# Side-chain choices in a nanobody against nucleoside diphosphate kinase

The target was nucleoside diphosphate kinase, an enzyme that transfers phosphate from nucleoside triphosphates to diphosphates. Its site consisted of helices and adjoining loops, where glutamates and basic residues lay among hydrophobic side chains.

Target sequence: MEKTFLMVKPDGVQRNLIGEIVSRFEKKGFQLAGAKLMSIPTELAEQHYGEHKERPFFGELVEFITSGPVFAMVWQGENVISTARLMMGATNPKDALPGTIRGDFGVTVGKNIIHGSDSPESAVREIGLFFKETELVEYTKLVNEWIY

Starting nanobody: EVQLVESGGGVVQPGGSLRLSCAASGFILSSYALHWVRQAPGKGPEWVSSISGSGKYKLYADSVKGRFTISRDNSKNTLYLQMNSLRPEDTALYYCARTAIYYVDGPDGYIIYEYSSQGTLVTVSS

In silico complex, binder last:
């Protein structure tokens, strides 16, 4: 079953949005496979954004994501990568629809609350960067017979 | 109101030096990356250099690496560009900008400069 990496960014943590965000993905019917509150070391942030190392915004991204704790998560379910991104809403909160995380709670693009993997390849890379295999939990979610 | 006002442009000979300044107001300077952008006559905007909010991360276009140095003084709300070994192709209108919008939830990140200064002309000619 497909897995994605989601992360409540430092602004989302400071705004007390972890519980709301977790609730939305649980109610959607996705299965939580891992979660932790963490401070991202600078080296990890540089690896996470490594494809942007030569871009003008690289330093701002690294400095923002390391400015406070984040809530890192792994969720699984059918089409979870694309569905989670729809639930997050447009990158610029001004363009995000009501009912999405960014549409309901976001104001500016620089403080847009949450990150989610954009592809299966990115999901595998990002999960591997932030979680050890021992931090991921395999279990049968009994309600799947009522969702799928 | 966010304002960016640049100064320090002028005419110099090839091989000369200039220092551009950009005075900023209306925001917490250390919370934002700042950029220098230039536009030569008849050409589109060209990114020159960027510096992160803390000043730790600095990046330069290949055309200016080793010749230009970006810096910031957050206590004076000022961004600088030290331009050395100037060439005729560095002739342009130089302006400073603040990052406002970027999208990085995938391989295609991009940046939008929400606020920019009007520009100061740098002319490099003999």
């Amino acid at each position: 079953m497909e897995k994605t990496f989601l992360m409540v960014k430092p602004d989302g943590v400071q705004r007390n949005l972890i519980g709301e965000i977790v609730s939305r993905f649980e109610k959607k019917g996705f299965q939580l496979a891992g979660a932790k509150l963490m401070s991202i070391p600078t080296e990890l942030a540089e690896q996470h954004y490594g494809e942007h190392k030569e871009r003008p915004f690289f330093g701002e991204l690294v400095e923002f994501i390391t400015s406070g704790p984040v809530f890192a998560m792994v969720w699984q379910g059918e089409n979870v990568i694309s569905t989670a991104r729809l639930m997050m809403g447009a990158t610029n909160p001004k363009d995000a629809l009501p009912g999405t995380i960014r549409g309901d709670f976001g104001v500016t693009v620089g403080k847009n609350i949450i990150h989610g993997s954009d592809s299966p390849e990115s999901a595998v890379r990002e999960i591997g960067l932030f979680f050890k295999e021992t931090e991921l939990v395999e279990y049968t979610k009994l309600v799947n017979e009522w969702i799928y | 109101e966010v304002q960016l006002v640049e100064s320090g442009g002028g005419v110099v000979q090839p091989g000369g030096s200039l220092r551009l300044s950009c005075a900023a107001s209306g925001f917490i300077l250390s919370s934002y990356a700042l950029h220098w952008v230039r536009q030569a006559p008849g050409k589109g905007p060209e990114w020159v250099s960027s510096i992160s909010g803390s000043g730790k991360y600095k990046l330069y276009a290949d055309s200016v690496k080793g010749r230009f140095t970006i810096s910031r003084d957050n206590s004076k709300n000022t961004l600088y560009l030290q331009m050395n070994s100037l060439r005729p192709e560095d002739t342009a209108l130089y302006y400073c900008a603040r990052t406002a919008i970027y999208y990085v939830d995938g391989p295609d990140g991009y940046i939008i400069y929400e606020y920019s200064s009007q520009g100061t002309l740098v002319t490099v000619s003999s």

Residues were numbered sequentially along each chain, without an antibody numbering scheme. Each mutant was compared with the parent, meaning the best design up to that point. Every gain, loss or lack of effect described here was estimated by computation rather than measured, as was every structure.

## 1. Ser31 to Ala

Changing binder Ser31 to Ala left the ranking about the same. This serine, in the first complementarity-determining region (CDR1), only grazed target Glu60, and alanine made no consistent contact. Binder Tyr102 also stopped packing against that glutamate, at no apparent cost. The parent was kept.

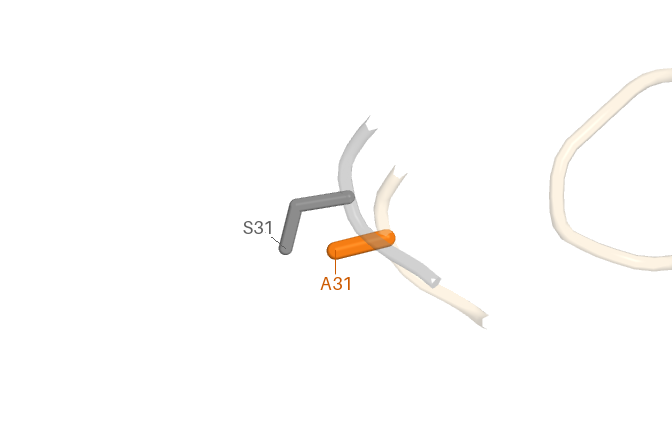
Ser31 to Ala, with the old side chain gray and the new one orange; target residues are blue in close-ups, but none lay near enough to be drawn here. Dashes in these pictures mark polar contacts in a single prediction; the discussion ignores those that don't recur across predictions.

## 2. Asp105 to Trp

The mutation of binder Asp105 to Trp was expected to hurt. From CDR3, the aspartate had formed a salt bridge with target Arg102, a hydrogen bond to His115 and a backbone hydrogen bond to Arg85. Tryptophan could not be placed reliably, but a bulky neutral ring probably suited this polar, basic region less than a carboxylate did. Aspartate stayed.

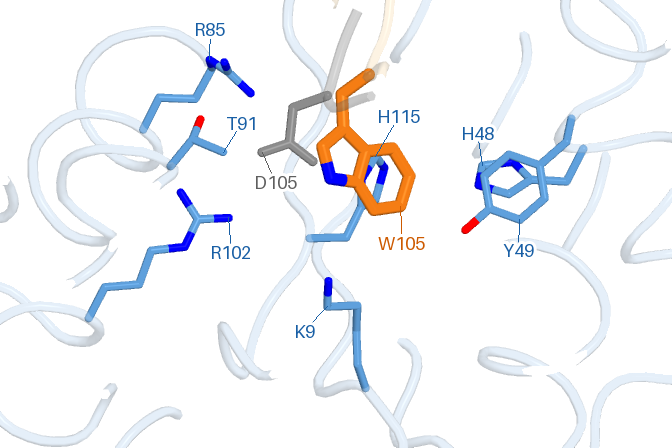
Asp105 to Trp, with target residues including Arg85, Arg102 and His115.

## 3. Val104 to Leu

With binder Val104 changed to Leu, the mutant ranked about level with the parent. Valine in CDR3 had brushed target Tyr49, His52 and Leu61, whereas the longer leucine packed against Tyr49, His52 and Phe57. Closer packing brought no predicted benefit, and valine was retained.

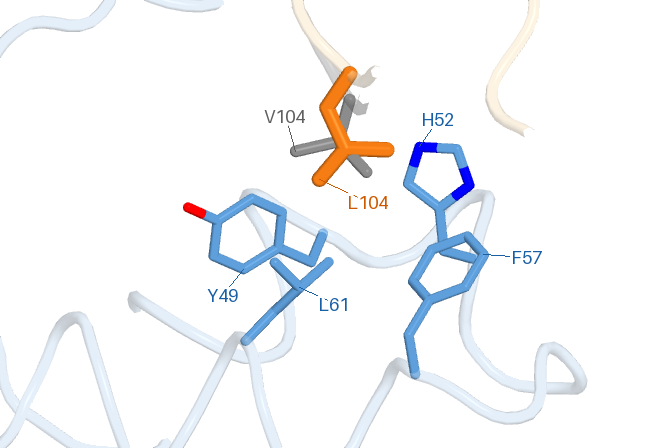
Val104 to Leu beside target Tyr49, His52, Phe57 and Leu61.

## 4. Tyr102 to Phe

Mutating binder Tyr102 to Phe was expected to make little difference. The CDR3 tyrosine had rested on target Glu60 and Leu61, while phenylalanine, lacking the hydroxyl, only skimmed Val109. Binder Leu59 also lost its packing against target Arg55, and binder Asp105 its salt bridge to target Arg102. The contacts did not explain why these losses were tolerated. The parent stood.

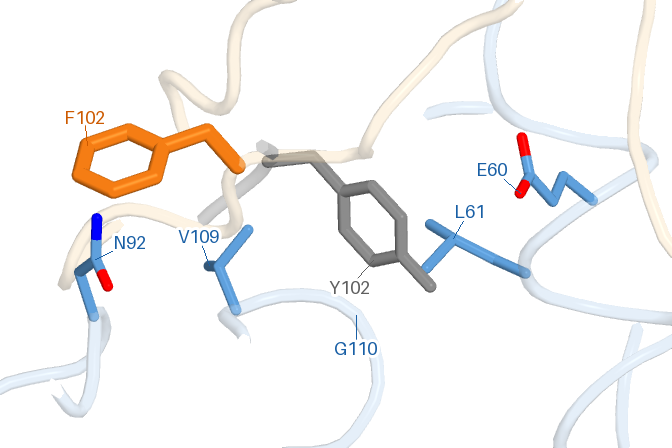
Tyr102 to Phe, with target residues including Glu60, Leu61 and Val109.

## 5. Ser52 to Lys

The binder Ser52 to Lys mutant ranked far worse and was dropped. In CDR2, serine had fitted against target Gly59 and hydrogen-bonded to Glu63. Lysine might seem a natural partner for a glutamate, yet no dependable pose emerged. Its long side chain probably lacked room so close to the helix.

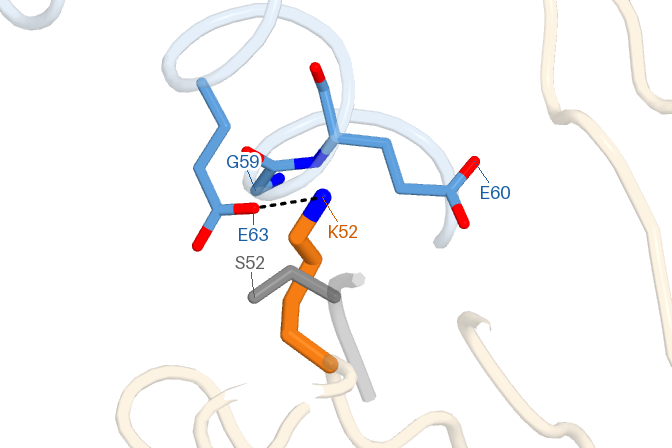
Ser52 to Lys beside target Gly59, Glu60 and Glu63.

## 6. Tyr57 to Phe

Changing binder Tyr57 to Phe was expected to hurt, so tyrosine stayed. This CDR2 residue had lain across target Glu46, Phe58, Gly59, Val62 and Glu63, with a hydrogen bond to Glu46. The position of phenylalanine was uncertain. Because only the hydroxyl was removed, the result suggested that the hydrogen bond helped seat the ring.

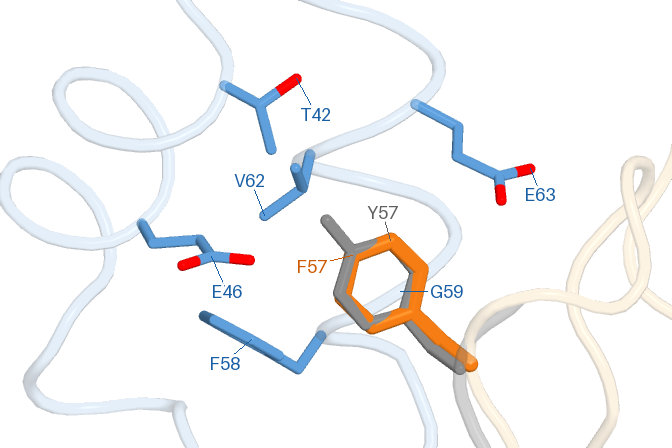
Tyr57 to Phe, with target residues including Glu46, Phe58 and Val62.

## 7. Tyr103 to Ala

The ranking hardly moved when binder Tyr103 was changed to Ala. The CDR3 tyrosine had no persistent partner, and alanine lightly touched target Leu61, Thr91 and Val109. Binder Asp105 gained packing against target Thr91, while binder Leu59 and Tyr102 lost theirs against target Arg55 and Glu60, respectively. These shifts may have offset one another. The mutation was not kept.

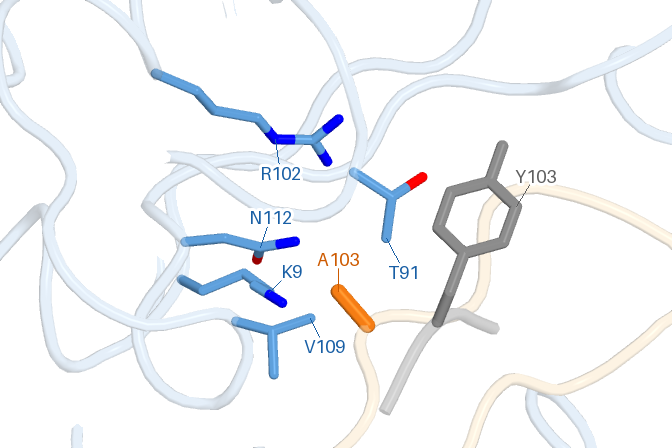
Tyr103 to Ala, with the old binder laid onto the new pose and target residues including Thr91 and Val109.

## 8. Ile111 to Leu

Binder Ile111 to Leu was predicted to be neutral. Isoleucine in CDR3 had leaned on target Phe57, and leucine kept that contact while also reaching Pro56. This hydrophobic patch seemed to accept either isomer, and isoleucine remained.

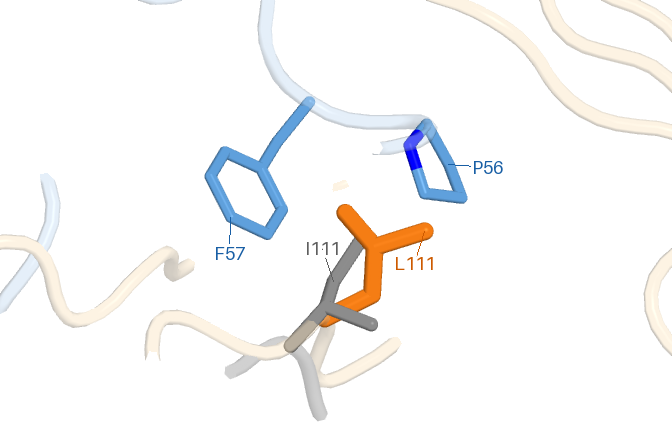
Ile111 to Leu beside target Pro56 and Phe57.

## 9. Tyr57 to Val

The change of binder Tyr57 to Val was expected to hurt badly and was rejected. Valine had no well-defined placement. It lacked both the hydroxyl that had bonded to target Glu46 and the ring that had covered Phe58, Gly59 and Val62. Since phenylalanine had cost less, the ring and the hydroxyl each appeared to contribute.

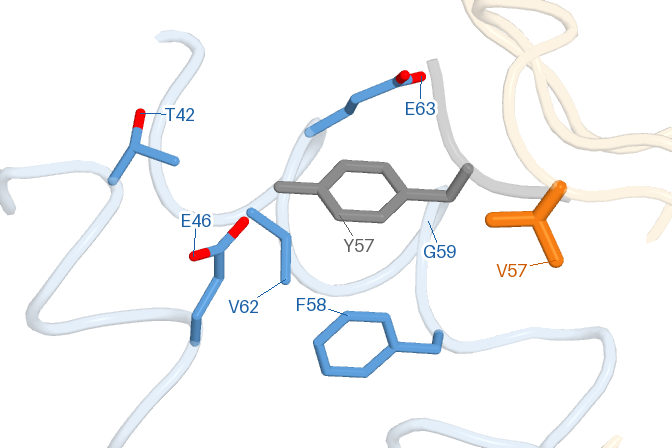
Tyr57 to Val, with target residues including Glu46, Phe58, Gly59 and Val62.

## 10. Ser52 to Asp

Mutating binder Ser52 to Asp gave a design that ranked far worse. Serine's fit against target Gly59 and Glu63 gave way to an uncertain pose. Repulsion from target Glu60 and Glu63 was plausible, but lysine had also fared badly, which pointed to size as a shared problem. Serine stayed.

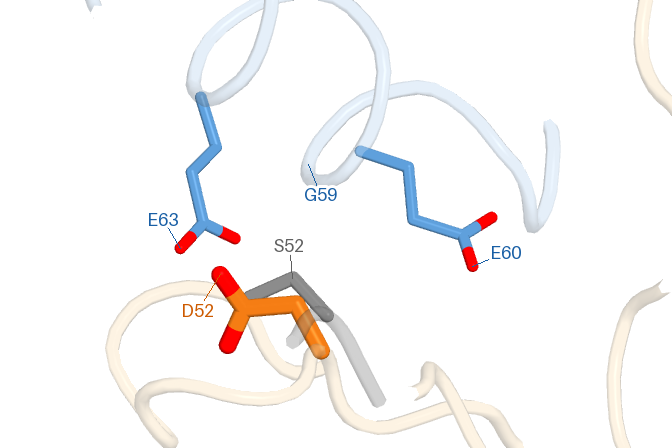
Ser52 to Asp beside target Gly59, Glu60 and Glu63.

## 11. Tyr102 to Met

Binder Tyr102 to Met was expected neither to help nor to hurt. The flexible methionine made only glancing contact with target Phe57 and Val109, in place of tyrosine's packing against Glu60 and Leu61. That packing apparently counted for little in this parent, which was left unchanged.

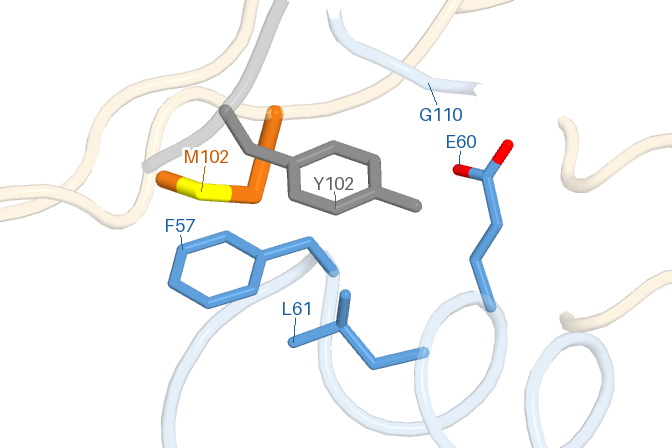
Tyr102 to Met beside target Phe57, Glu60, Leu61 and Gly110.

## 12. Leu59 to Phe

The binder Leu59 to Phe mutant ranked about the same as the parent. At the end of CDR2, leucine had packed against target Glu54 and Arg55, and phenylalanine extended this to Pro56 and Phe58. As at binder position 104, covering more surface was not enough to improve the design. Leucine was kept.

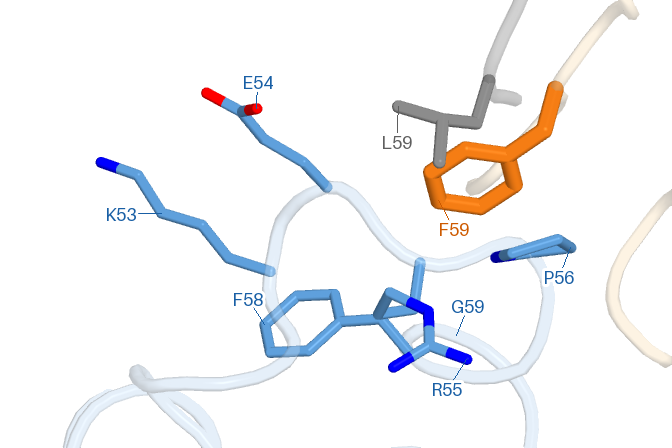
Leu59 to Phe, with target residues including Glu54, Arg55, Pro56 and Phe58.

## 13. Ala33 to Gly

Changing binder Ala33 to Gly was expected to help. Alanine in CDR1 had pressed against target Glu60, whereas glycine formed a backbone hydrogen bond to it. Removing the methyl group probably let the glutamate approach the main chain, a better partner for a carboxylate than a nonpolar group. This mutant became the parent.

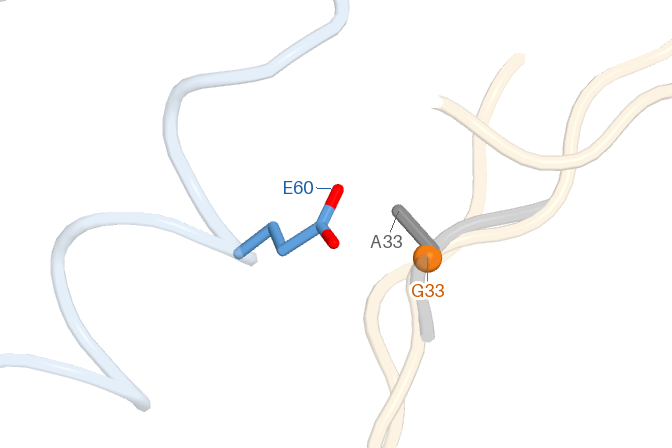
Ala33 to Gly beside target Glu60.

## 14. Tyr32 to Ser

With binder Tyr32 changed to Ser, the design ranked better. Both side chains at this CDR1 position made only marginal contact with target Glu60, and elsewhere binder Asp105 lost its salt bridge to target Arg102. The contacts therefore did not account for the gain. Ser32 was carried forward alongside Gly33.

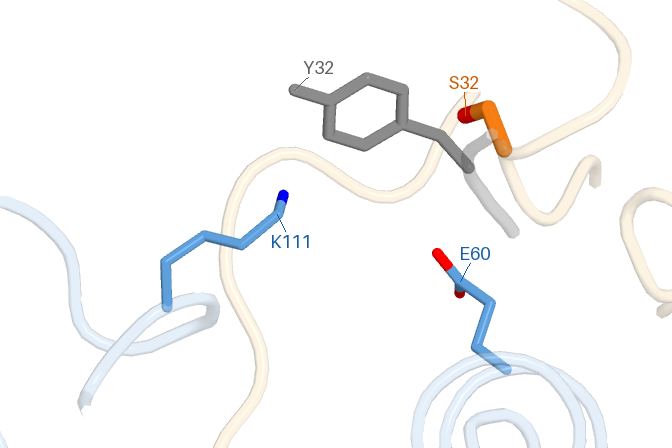
Tyr32 to Ser beside target Glu60 and Lys111.

## 15. Ser52 to Thr

Binder Ser52 to Thr was expected to hurt greatly and was discarded. Threonine kept the hydrogen bond to target Glu63 and packed against Gly59, Glu60 and Glu63. However, binder Gly53 and Ser54 lost their backbone hydrogen bonds to target Glu63, binder Ser50 came away from target Pro56, and binder Asp62 approached the like charge of target Glu54. One added methyl group seemingly displaced the loop, consistent with the crowding inferred for lysine and aspartate.

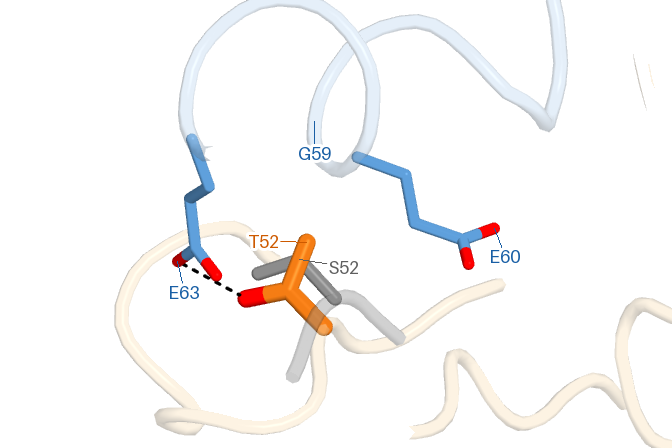
Ser52 to Thr beside target Gly59, Glu60 and Glu63.

## 16. Ser50 to Arg

The mutation of binder Ser50 to Arg produced a far worse ranking. Serine, at the base of CDR2, had sat against target Pro56, while arginine could not be positioned with confidence. Binder Trp47 also lay against that proline, so there was probably little space for a long, charged side chain. The parent was retained.

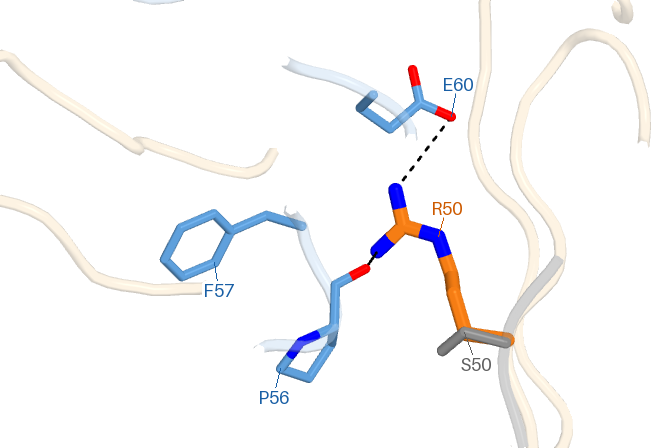
Ser50 to Arg beside target Pro56, Phe57 and Glu60.

## 17. Tyr102 to Phe

Binder Tyr102 to Phe, now made in the parent carrying Ser32 and Gly33, ranked better and was adopted. Both rings packed against target Phe57, Glu60 and Leu61, so the contacts offered no direct explanation. The same mutation had earlier been neutral, when phenylalanine did not hold its packing. Perhaps the altered CDR1 let the ring settle where a hydroxyl was unhelpful.

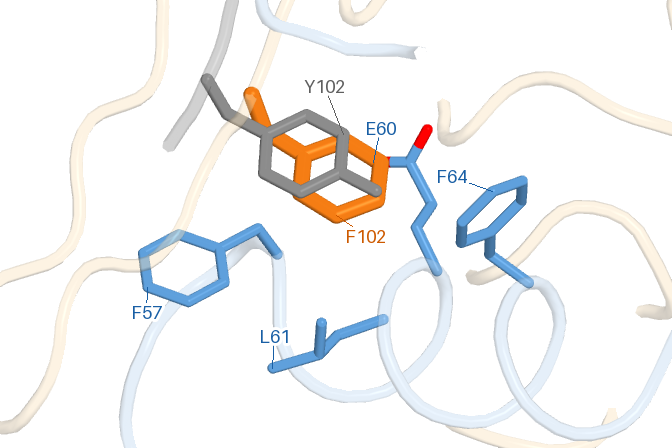
Tyr102 to Phe beside target Phe57, Glu60, Leu61 and Phe64.

## What the predictions favored

The best design combined Ala33 to Gly, Tyr32 to Ser and Tyr102 to Phe. It ranked far better than the start, and its interface was predicted with moderate confidence.

Final nanobody: EVQLVESGGGVVQPGGSLRLSCAASGFILSSSGLHWVRQAPGKGPEWVSSISGSGKYKLYADSVKGRFTISRDNSKNTLYLQMNSLRPEDTALYYCARTAIFYVDGPDGYIIYEYSSQGTLVTVSS

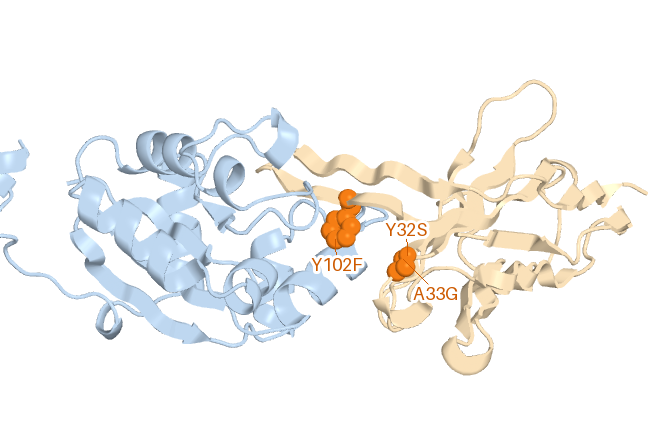
The final complex, with the target pale blue, the binder pale orange and the side chains that differ from the start as orange spheres.

The predictions were most demanding around CDR2. They favored serine at binder position 52, where it joined Gly53 and Ser54 in hydrogen bonding to target Glu63. At binder position 57 they preferred tyrosine, apparently for both its broad ring and its bond to target Glu46. At binder position 50, beside target Pro56, the small serine was strongly preferred to arginine.

In CDR1, small residues were favored: Gly33, with its backbone bond to target Glu60, and Ser32, for less evident reasons. With these present, binder Phe102 was preferred over tyrosine, and it shared target Phe57 with the hydrophobic binder residues Val104 and Ile111. Binder Asp105 appeared to suit the basic region, ending with a salt bridge to target Arg85 and a hydrogen bond to Thr91.

The predictions argued against enlarging binder Ser52, even by a methyl group, against putting bulky residues at positions 50 or 105, and against trimming Tyr57. Extra hydrophobic contact from binder positions 59, 104 or 111 was tolerated but brought no expected gain.